Interviewer: What surface of the target does this binder cover?

Designer: It covers a patch of helices, loops and strand on the fructose-specific IIA component of a PTS system from Bacilli, where nonpolar side chains mix with polar and charged ones. All structures and effects here are computed predictions, not measurements.

Interviewer: The target sequence is: MKISNLINEDRIIFDNRIQTKELLFEKVAEVLVKEGSITNTKKFIRDLYKREEETSTGIEAGFGIPHAKSKYVKEPLIVFVHSDIINDYFGLDDSPIECSFLIGVPKKATDVHLQILSELSRKLMDEKFREKLKNSKNKNEIITILSN

The starting design, a 93-residue minibinder, is: MTREELFEKLYTLLKIVVDTFPGLAGVTDKQVDDKVDEVVDLVKDAPTTKESHDIAEYHLVRFILDKMGISQSNESFRRLFGRLIQMMLIFIS

Predicted structure:
């Protein structure tokens, strides 16, 4: 399963009004329930916060990978969010998050889901990949970058 | 979960990482097997899932950095692999 199979135009969000973790989770859950990918917005958001309480999901250089294993997710999903600086969400380098890959998986993960997560992390190690995403201005650029 | 189930899950996890990252191309299946066997023993007595995941992350990330020839003090790579391993551990729990 490829990253491009888990993300489509509707799962790419540009929204500079997203300046808190709460707004991030609410906007993503709103998109996912409209497309029928999650069955309960409130419970999915609760699962995201529960995961965040274990360890922060911020990485570095403005990128975060908020995620949850949730029974309200039927199939693995990735939502990319290009926001403003989120003032309560930080990487281990103390940089505020401005780009997020939000990942939802059903309660039973498969090897394919782990492969996609590993591949995404490999891409995020590439500074050029990160800079292309940060400098993107529209969904088509994001789709092109993620399809490579 | 049984020791064998935990071993299988951790083996799959580490093998996927090894197969994904070009810097790990020299890691053999025996090296993965041996490291996973070690980690299973280290986490078997952890009192919580969080502690078991923290122990597993620490040891697996050190293995990965060592095999890639990356300094254990490289904070950027340590943080990235740490997050990857934690996410994968949550998925297999």
């Amino acid at each position: 399963m490829k990253i491009s199979n888990l993300i489509n135009e509707d799962r790419i969000i540009f929204d500079n009004r997203i300046q808190t973790k709460e707004l991030l989770f609410e906007k993503v859950a709103e998109v996912l329930v409209k497309e029928g990918s999650i069955t309960n917005t409130k419970k999915f958001i609760r699962d995201l916060y529960k995961r965040e309480e274990e360890t922060s999901t911020g990485i570095e250089a403005g990128f975060g990978i908020p995620h949850a294993k949730s029974k309200y997710v039927k199939e693995p999903l990735i939502v990319f969010v290009h926001s403003d600086i989120i003032n309560d969400y930080f990487g281990l380098d103390d940089s505020p998050i401005e780009c997020s890959f939000l990942i939802g998986v059903p309660k039973k993960a498969t090897d394919v889901h782990l492969q996609i997560l590993s591949e995404l992390s490999r891409k995020l190690m590439d500074e050029k990949f990160r800079e292309k995403l940060k400098n993107s201005k529209n969904k088509n650029e994001i789709i092109t970058i993620l399809s490579n | 979960m049984t020791r064998e189930e935990l071993f299988e899950k951790l083996y799959t996890l580490l093998k996927i990482v090894v197969d994904t990252f070009p810097g790990l191309a020299g890691v053999t299946d025996k090296q993965v097997d041996d490291k996973v066997d070690e980690v299973v023993d280290l986490v078997k007595d952890a009192p919580t899932t969080k502690e078991s995941h923290d122990i597993a992350e620490y040891h697996l990330v050190r293995f990965i950095l060592d095999k890639m020839g990356i300094s254990q003090s490289n904070e950027s790579f340590r943080r990235l692999f740490g997050r990857l391993i934690q996410m994968m551990l949550i998925f297999i729990s």

Each mutant is compared with the parent, meaning the best design so far. Which direction does predicted binding move with the binder edit F81R?

Designer: Sharply downward. F81, in the binder's fourth helix, rests against target M125, and with arginine there the binder has no reliably predicted placement. A charge is probably a poor substitute for a nonpolar ring beside that methionine.

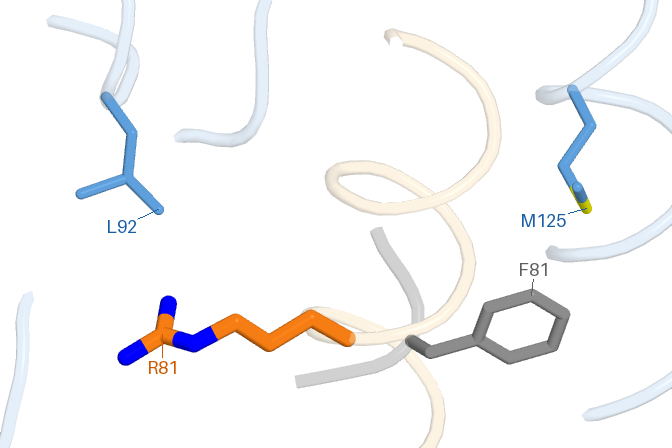
F81R is laid onto the parent's pose near target L92 and M125, with the old side chain gray, the new one orange and target residues blue. In every panel, a dashed line is a polar contact in that particular model; the description keeps to bonds found in a majority of the models.

Interviewer: What happens to binding in the R79V mutant?

Designer: It is predicted to stay put. Arginine and valine both lean on target L92 from the fourth helix, so a short nonpolar side chain seems to serve about as well. The parent keeps R79.

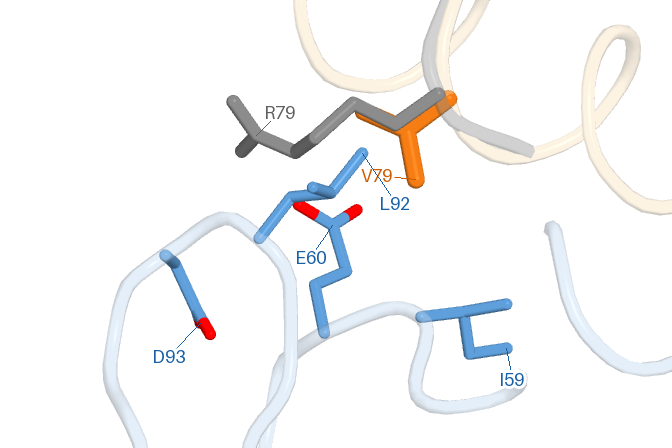
R79V is shown with target I59, E60, L92 and D93.

Interviewer: For T12S, what is the direction of any change in binding?

Designer: No real change is predicted. T12, in the first helix, only grazes target D111. Serine forms a hydrogen bond to that aspartate, but this brings no evident benefit, and T12 stays.

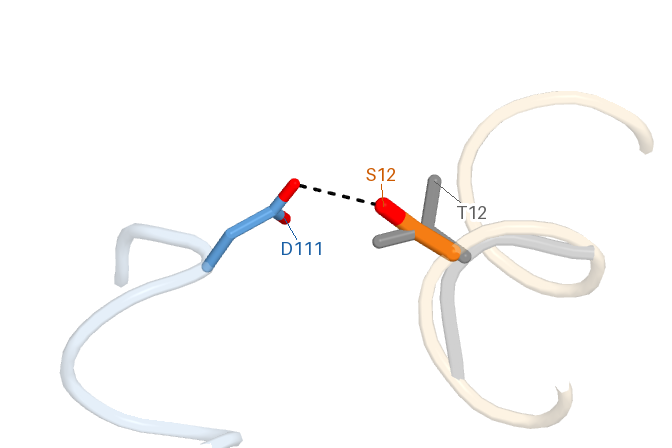
T12S is shown beside target D111.

Interviewer: Does M88V make the association less stable?

Designer: Yes, it is predicted to be much less stable. M88 reaches from the fourth helix to target L114, while the valine mutant has no dependable docking position. Valine is shorter and branches near the backbone, so it may both fall short and suit the helix less well.

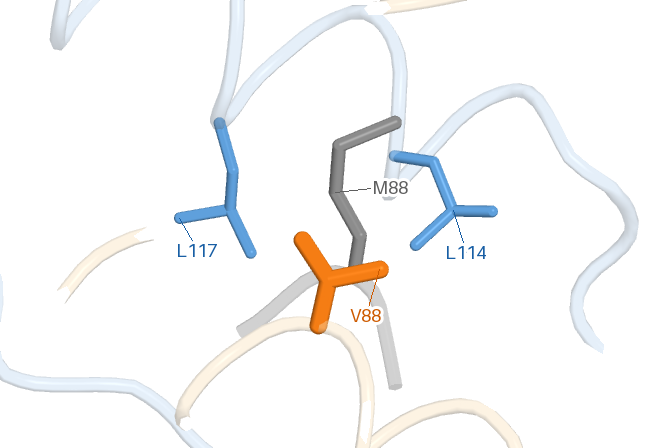
M88V appears with target L114 and L117.

Interviewer: Which way does binding move with L84K?

Designer: Downward, in the prediction. L84, on the fourth helix, nestles against target L117, S118 and S121. With lysine the binder sits differently, and the new side chain merely brushes target M125. The likely reason is that the leucine's site accommodates a charge poorly.

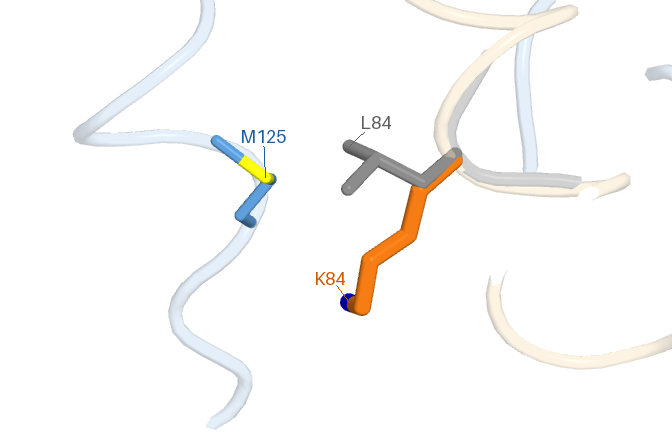
L84K is shown near target M125, with the parent laid onto the new pose.

Interviewer: What happens to binding with T20Q?

Designer: It is expected to go down. T20, in the first helix, hydrogen bonds to target S118 and lies against R122. Glutamine touches both, plus target E119, but moves its hydrogen bond to R122. Binder S76 also loses its bond to target E60. The shorter threonine may simply fit the spacing better.

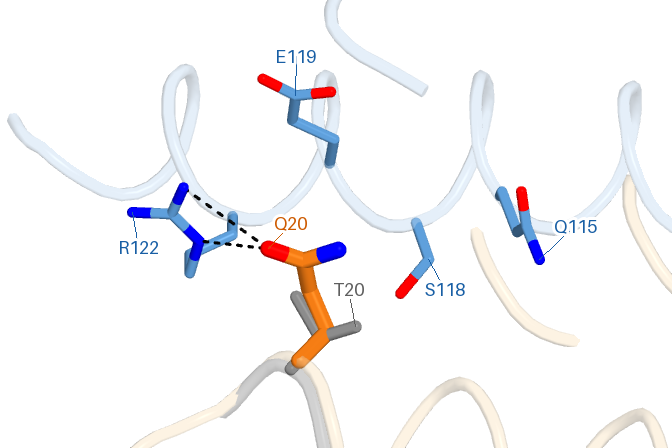
T20Q appears with target Q115, S118, E119 and R122.

Interviewer: For I16K, in which direction does binding change, if at all?

Designer: Downward: predicted binding deteriorates. I16, in the first helix, lies against target D111, L114 and Q115. Lysine gains a salt bridge to D111 but leaves L114, which suggests that the charge pair cannot repay the lost nonpolar contact. At target E60, binder L80 gains contact while S76 loses its hydrogen bond.

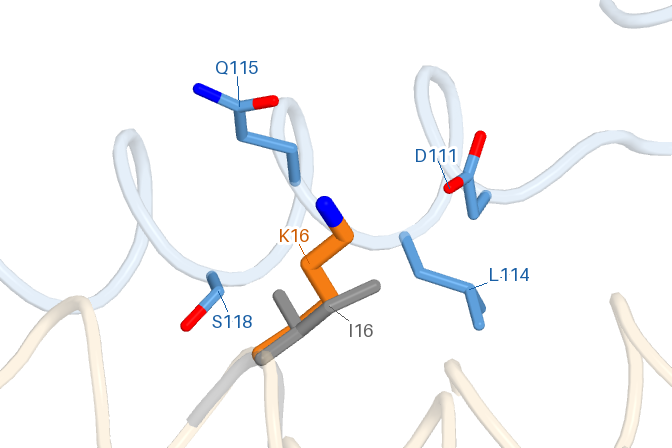
I16K is shown with target D111, L114, Q115 and S118.

Interviewer: Does F77M make the association less stable?

Designer: No, the modelled association becomes more stable, and this mutant becomes the parent. F77, in the fourth helix, presses on target M125, whereas methionine hardly reaches it. Binder L80 gains contact with target E60 and S76 loses its bond there, but I16K shows that same exchange, so the contacts don't explain the gain.

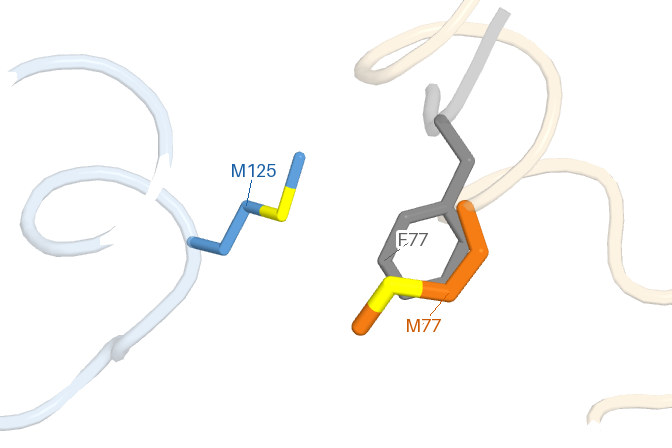
F77M is shown beside target M125.

Interviewer: Which direction does binding move when M87L is added?

Designer: Predicted binding moves downward. M87, in the fourth helix, spans target I59, H67 and L117. Leucine loses I59, and binder L84 comes away from L117, although S76 regains its bond to target E60. Methionine's longer, flexible chain probably fills this space better.

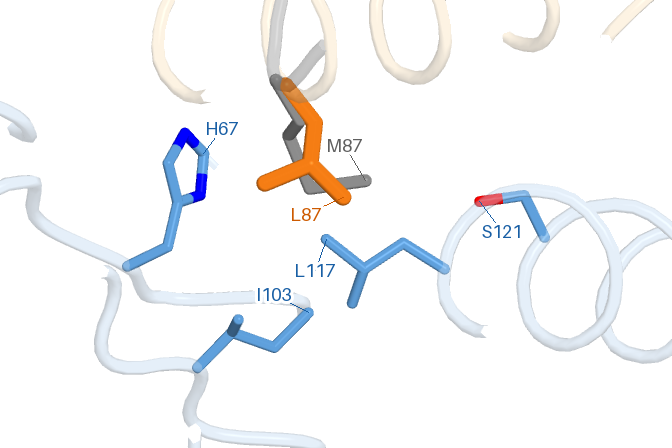
M87L is shown with target H67, I103, L117 and S121, with the parent laid onto the new pose.

Interviewer: What happens to binding in the F81M mutant?

Designer: It is predicted to hold steady, so F81 stays. Methionine only skims target M125, and binder R79 loses contact with target L92. Set beside F81R, this suggests that nonpolar character matters more here than the ring itself.

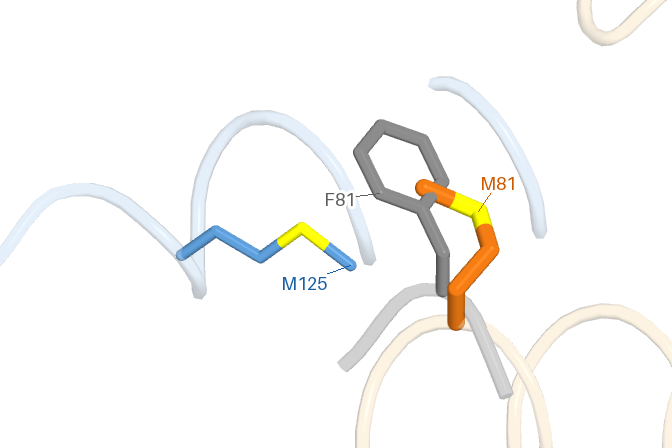
F81M appears next to target M125.

Interviewer: For T12I+I16F, what is the direction of any change?

Designer: Steeply downward, in predicted binding. Position 12 grazes target D111 and L114 with either side chain. F16 keeps the isoleucine's contacts with target L114 and Q115, adding D111 and a backbone hydrogen bond to S118. These contacts don't account for the drop, and neither edit can be blamed alone.

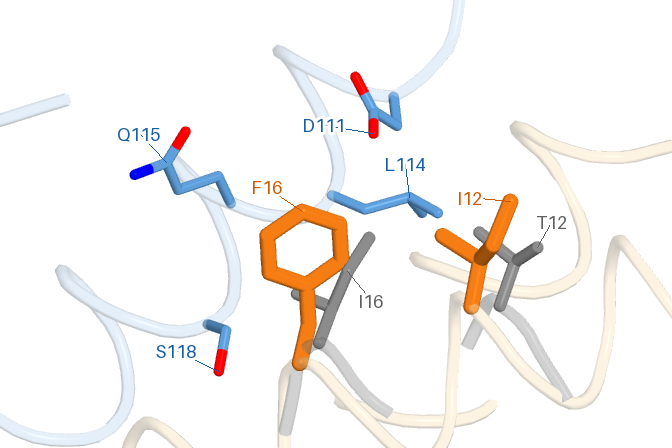
T12I+I16F is shown with target D111, L114, Q115 and S118.

Interviewer: Does L84N+M87A make the association less stable?

Designer: Yes, it is computed to be less stable. N84 hydrogen bonds to target S121 but gives up the leucine's contacts with L117 and S118. A87 still meets target H67 and L117 but misses I59. Contacts also rearrange around binder S76, M77 and L80. Lost nonpolar bulk is a plausible cause, though the edits' shares can't be separated.

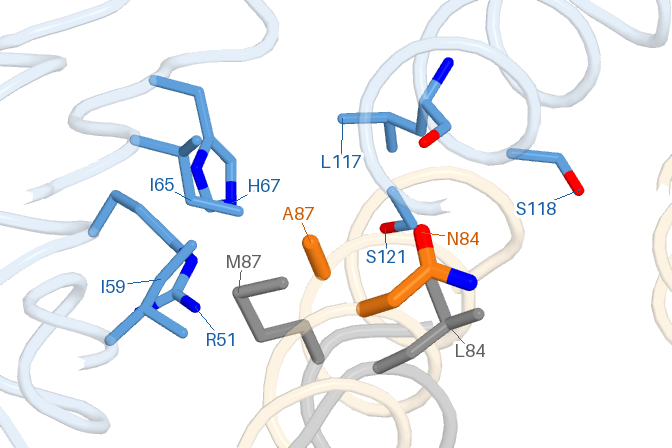
L84N+M87A appears with target I59, H67, L117, S118 and S121.

Interviewer: Which way does binding move with R83T?

Designer: Downward, as modelled. From the fourth helix, R83 hydrogen bonds to the backbone of target S56 and G58 and lies along I59 and L92. Threonine keeps only I59, presumably being too short to reach the loop's backbone. At target E60, the bond from binder S76 returns and the L80 contact goes.

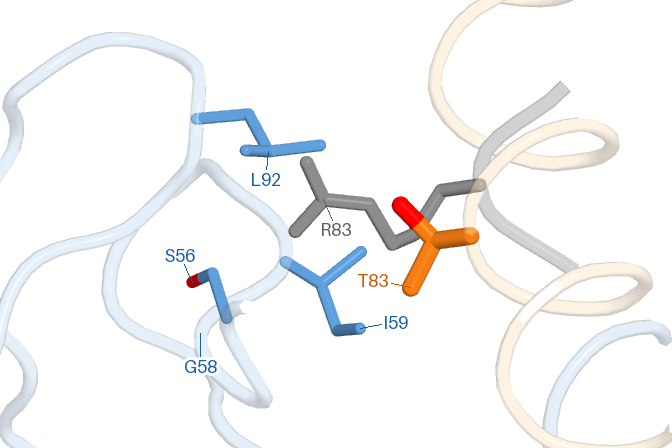
R83T is shown with target S56, G58, I59 and L92.

Interviewer: What happens to binding with L13Y?

Designer: It is predicted to fall a long way. L13, in the first helix, scarcely meets target L114. Tyrosine settles against it, but binder I92 loses its own contact with that leucine. The larger ring may crowd the place where the binder's first and fourth helices meet the target.

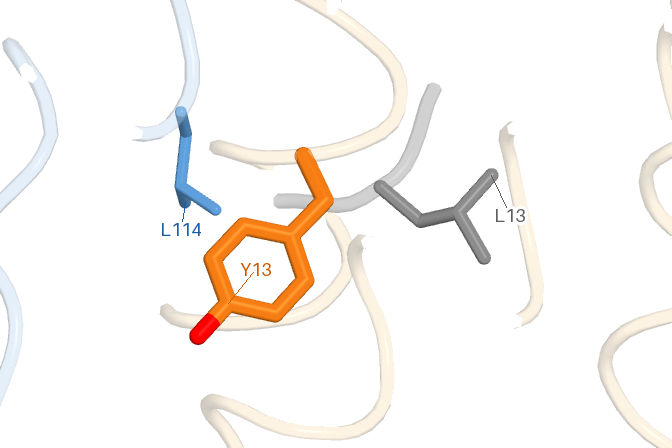
L13Y is shown beside target L114.

Interviewer: For S76R+L80K, which way does any change in binding go?

Designer: Upward: predicted binding improves, and both edits join F77M in the parent. In the fourth helix, S76 only brushes target E60, while L80 rests on E60 and M125. R76 and K80 each form a salt bridge with E60, and lysine keeps the leucine's contacts. That attraction seems to outweigh their closeness to the positive target R130, though neither edit can take sole credit.

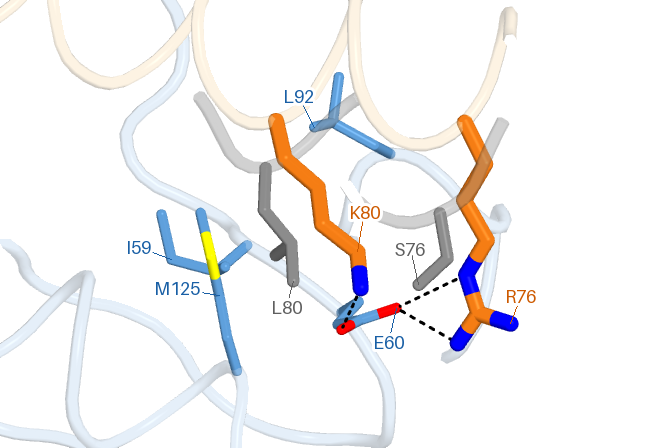
S76R+L80K appears with target I59, E60, L92 and M125.

Interviewer: Does L84F+F91Y make the association less stable?

Designer: Yes, far less stable in the prediction. F84 leaves target L117 and reaches R122 and M125. Y91, near the end of the fourth helix, hydrogen bonds to target H113, and the backbone bond at that position moves from target K69 to H67. The binder shifts, with R83 replacing R76 in a salt bridge to target E60. Added bulk from either edit, or both, may force that shift.

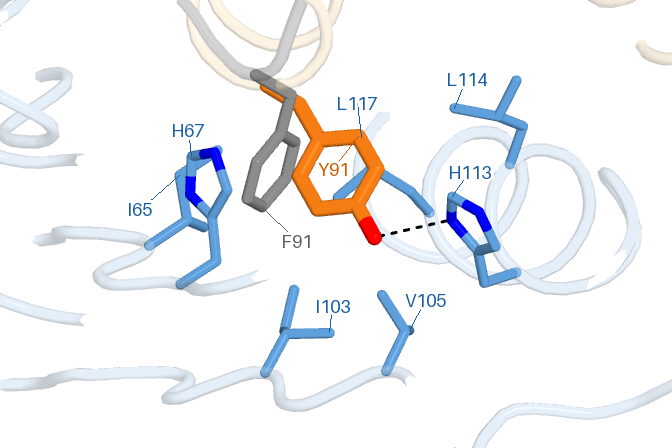
F91Y is shown with target H67, H113, L114 and L117, with the parent laid onto the new pose.

Interviewer: Which direction does binding move with F91Q?

Designer: Upward, by prediction, and the edit is kept. F91 touches target H67, K69, V105, H113, L114 and L117. Glutamine lies against just H113 and L114, but preserves the backbone bond to K69 and adds a hydrogen bond to H113. Binder T12 loses contact with target D111. Since tyrosine also bonds to H113, the benefit may lie in making that bond without displacing the binder.

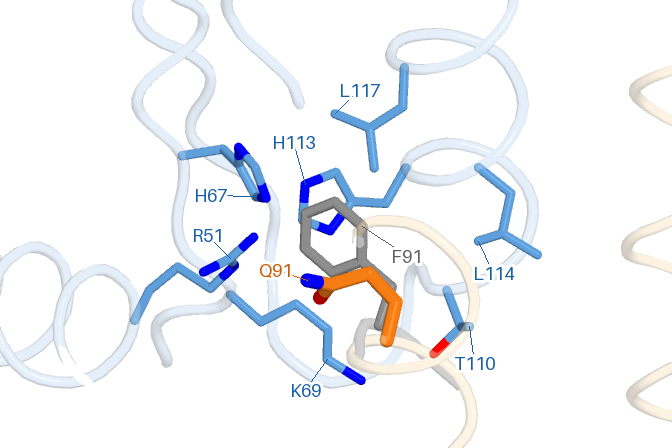
F91Q appears with target H67, K69, H113, L114 and L117.

Interviewer: Which design ranks highest overall?

Designer: The one carrying S76R+F77M+L80K+F91Q. It is predicted to bind far better than the start, and its interface is modelled with confidence.

Its sequence is: MTREELFEKLYTLLKIVVDTFPGLAGVTDKQVDDKVDEVVDLVKDAPTTKESHDIAEYHLVRFILDKMGISQSNERMRRKFGRLIQMMLIQIS

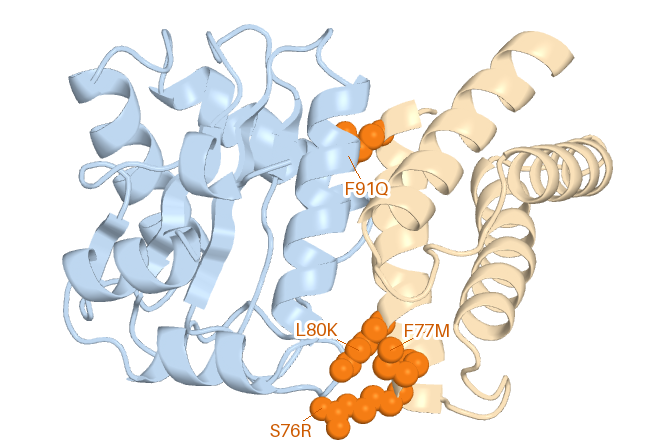
The whole final complex shows the target in pale blue and the binder in pale orange, with side chains that differ from the start as orange spheres.

Interviewer: What does this target want from a binder?

Designer: The predictions favor a nonpolar center on the binder's fourth helix: leucine at 84 against target L117, S118 and S121, methionine at 87 reaching target I59, methionine at 88 on target L114, and phenylalanine or methionine at 81 beside target M125. The first helix supports it with isoleucine at 16 on target L114 and threonine at 20 bonding to target S118.

Around that center, they favor polar side chains with specific partners: arginine at 83 for the target's loop backbone, arginine at 76 together with lysine at 80 for target E60, and glutamine at 91 for target H113. Methionine is preferred to phenylalanine at 77 for unclear reasons, while serine at 12 and valine at 79 are tolerated.

They disfavor positive charges at binder positions 16, 81 and 84, shorter side chains at 83, 87 and 88, and tyrosine at 13. New aromatic rings at 16 and 84 are suspect too, although each appears only alongside another edit. An added hydrogen bond or salt bridge seems to help only when the nonpolar center stays in place.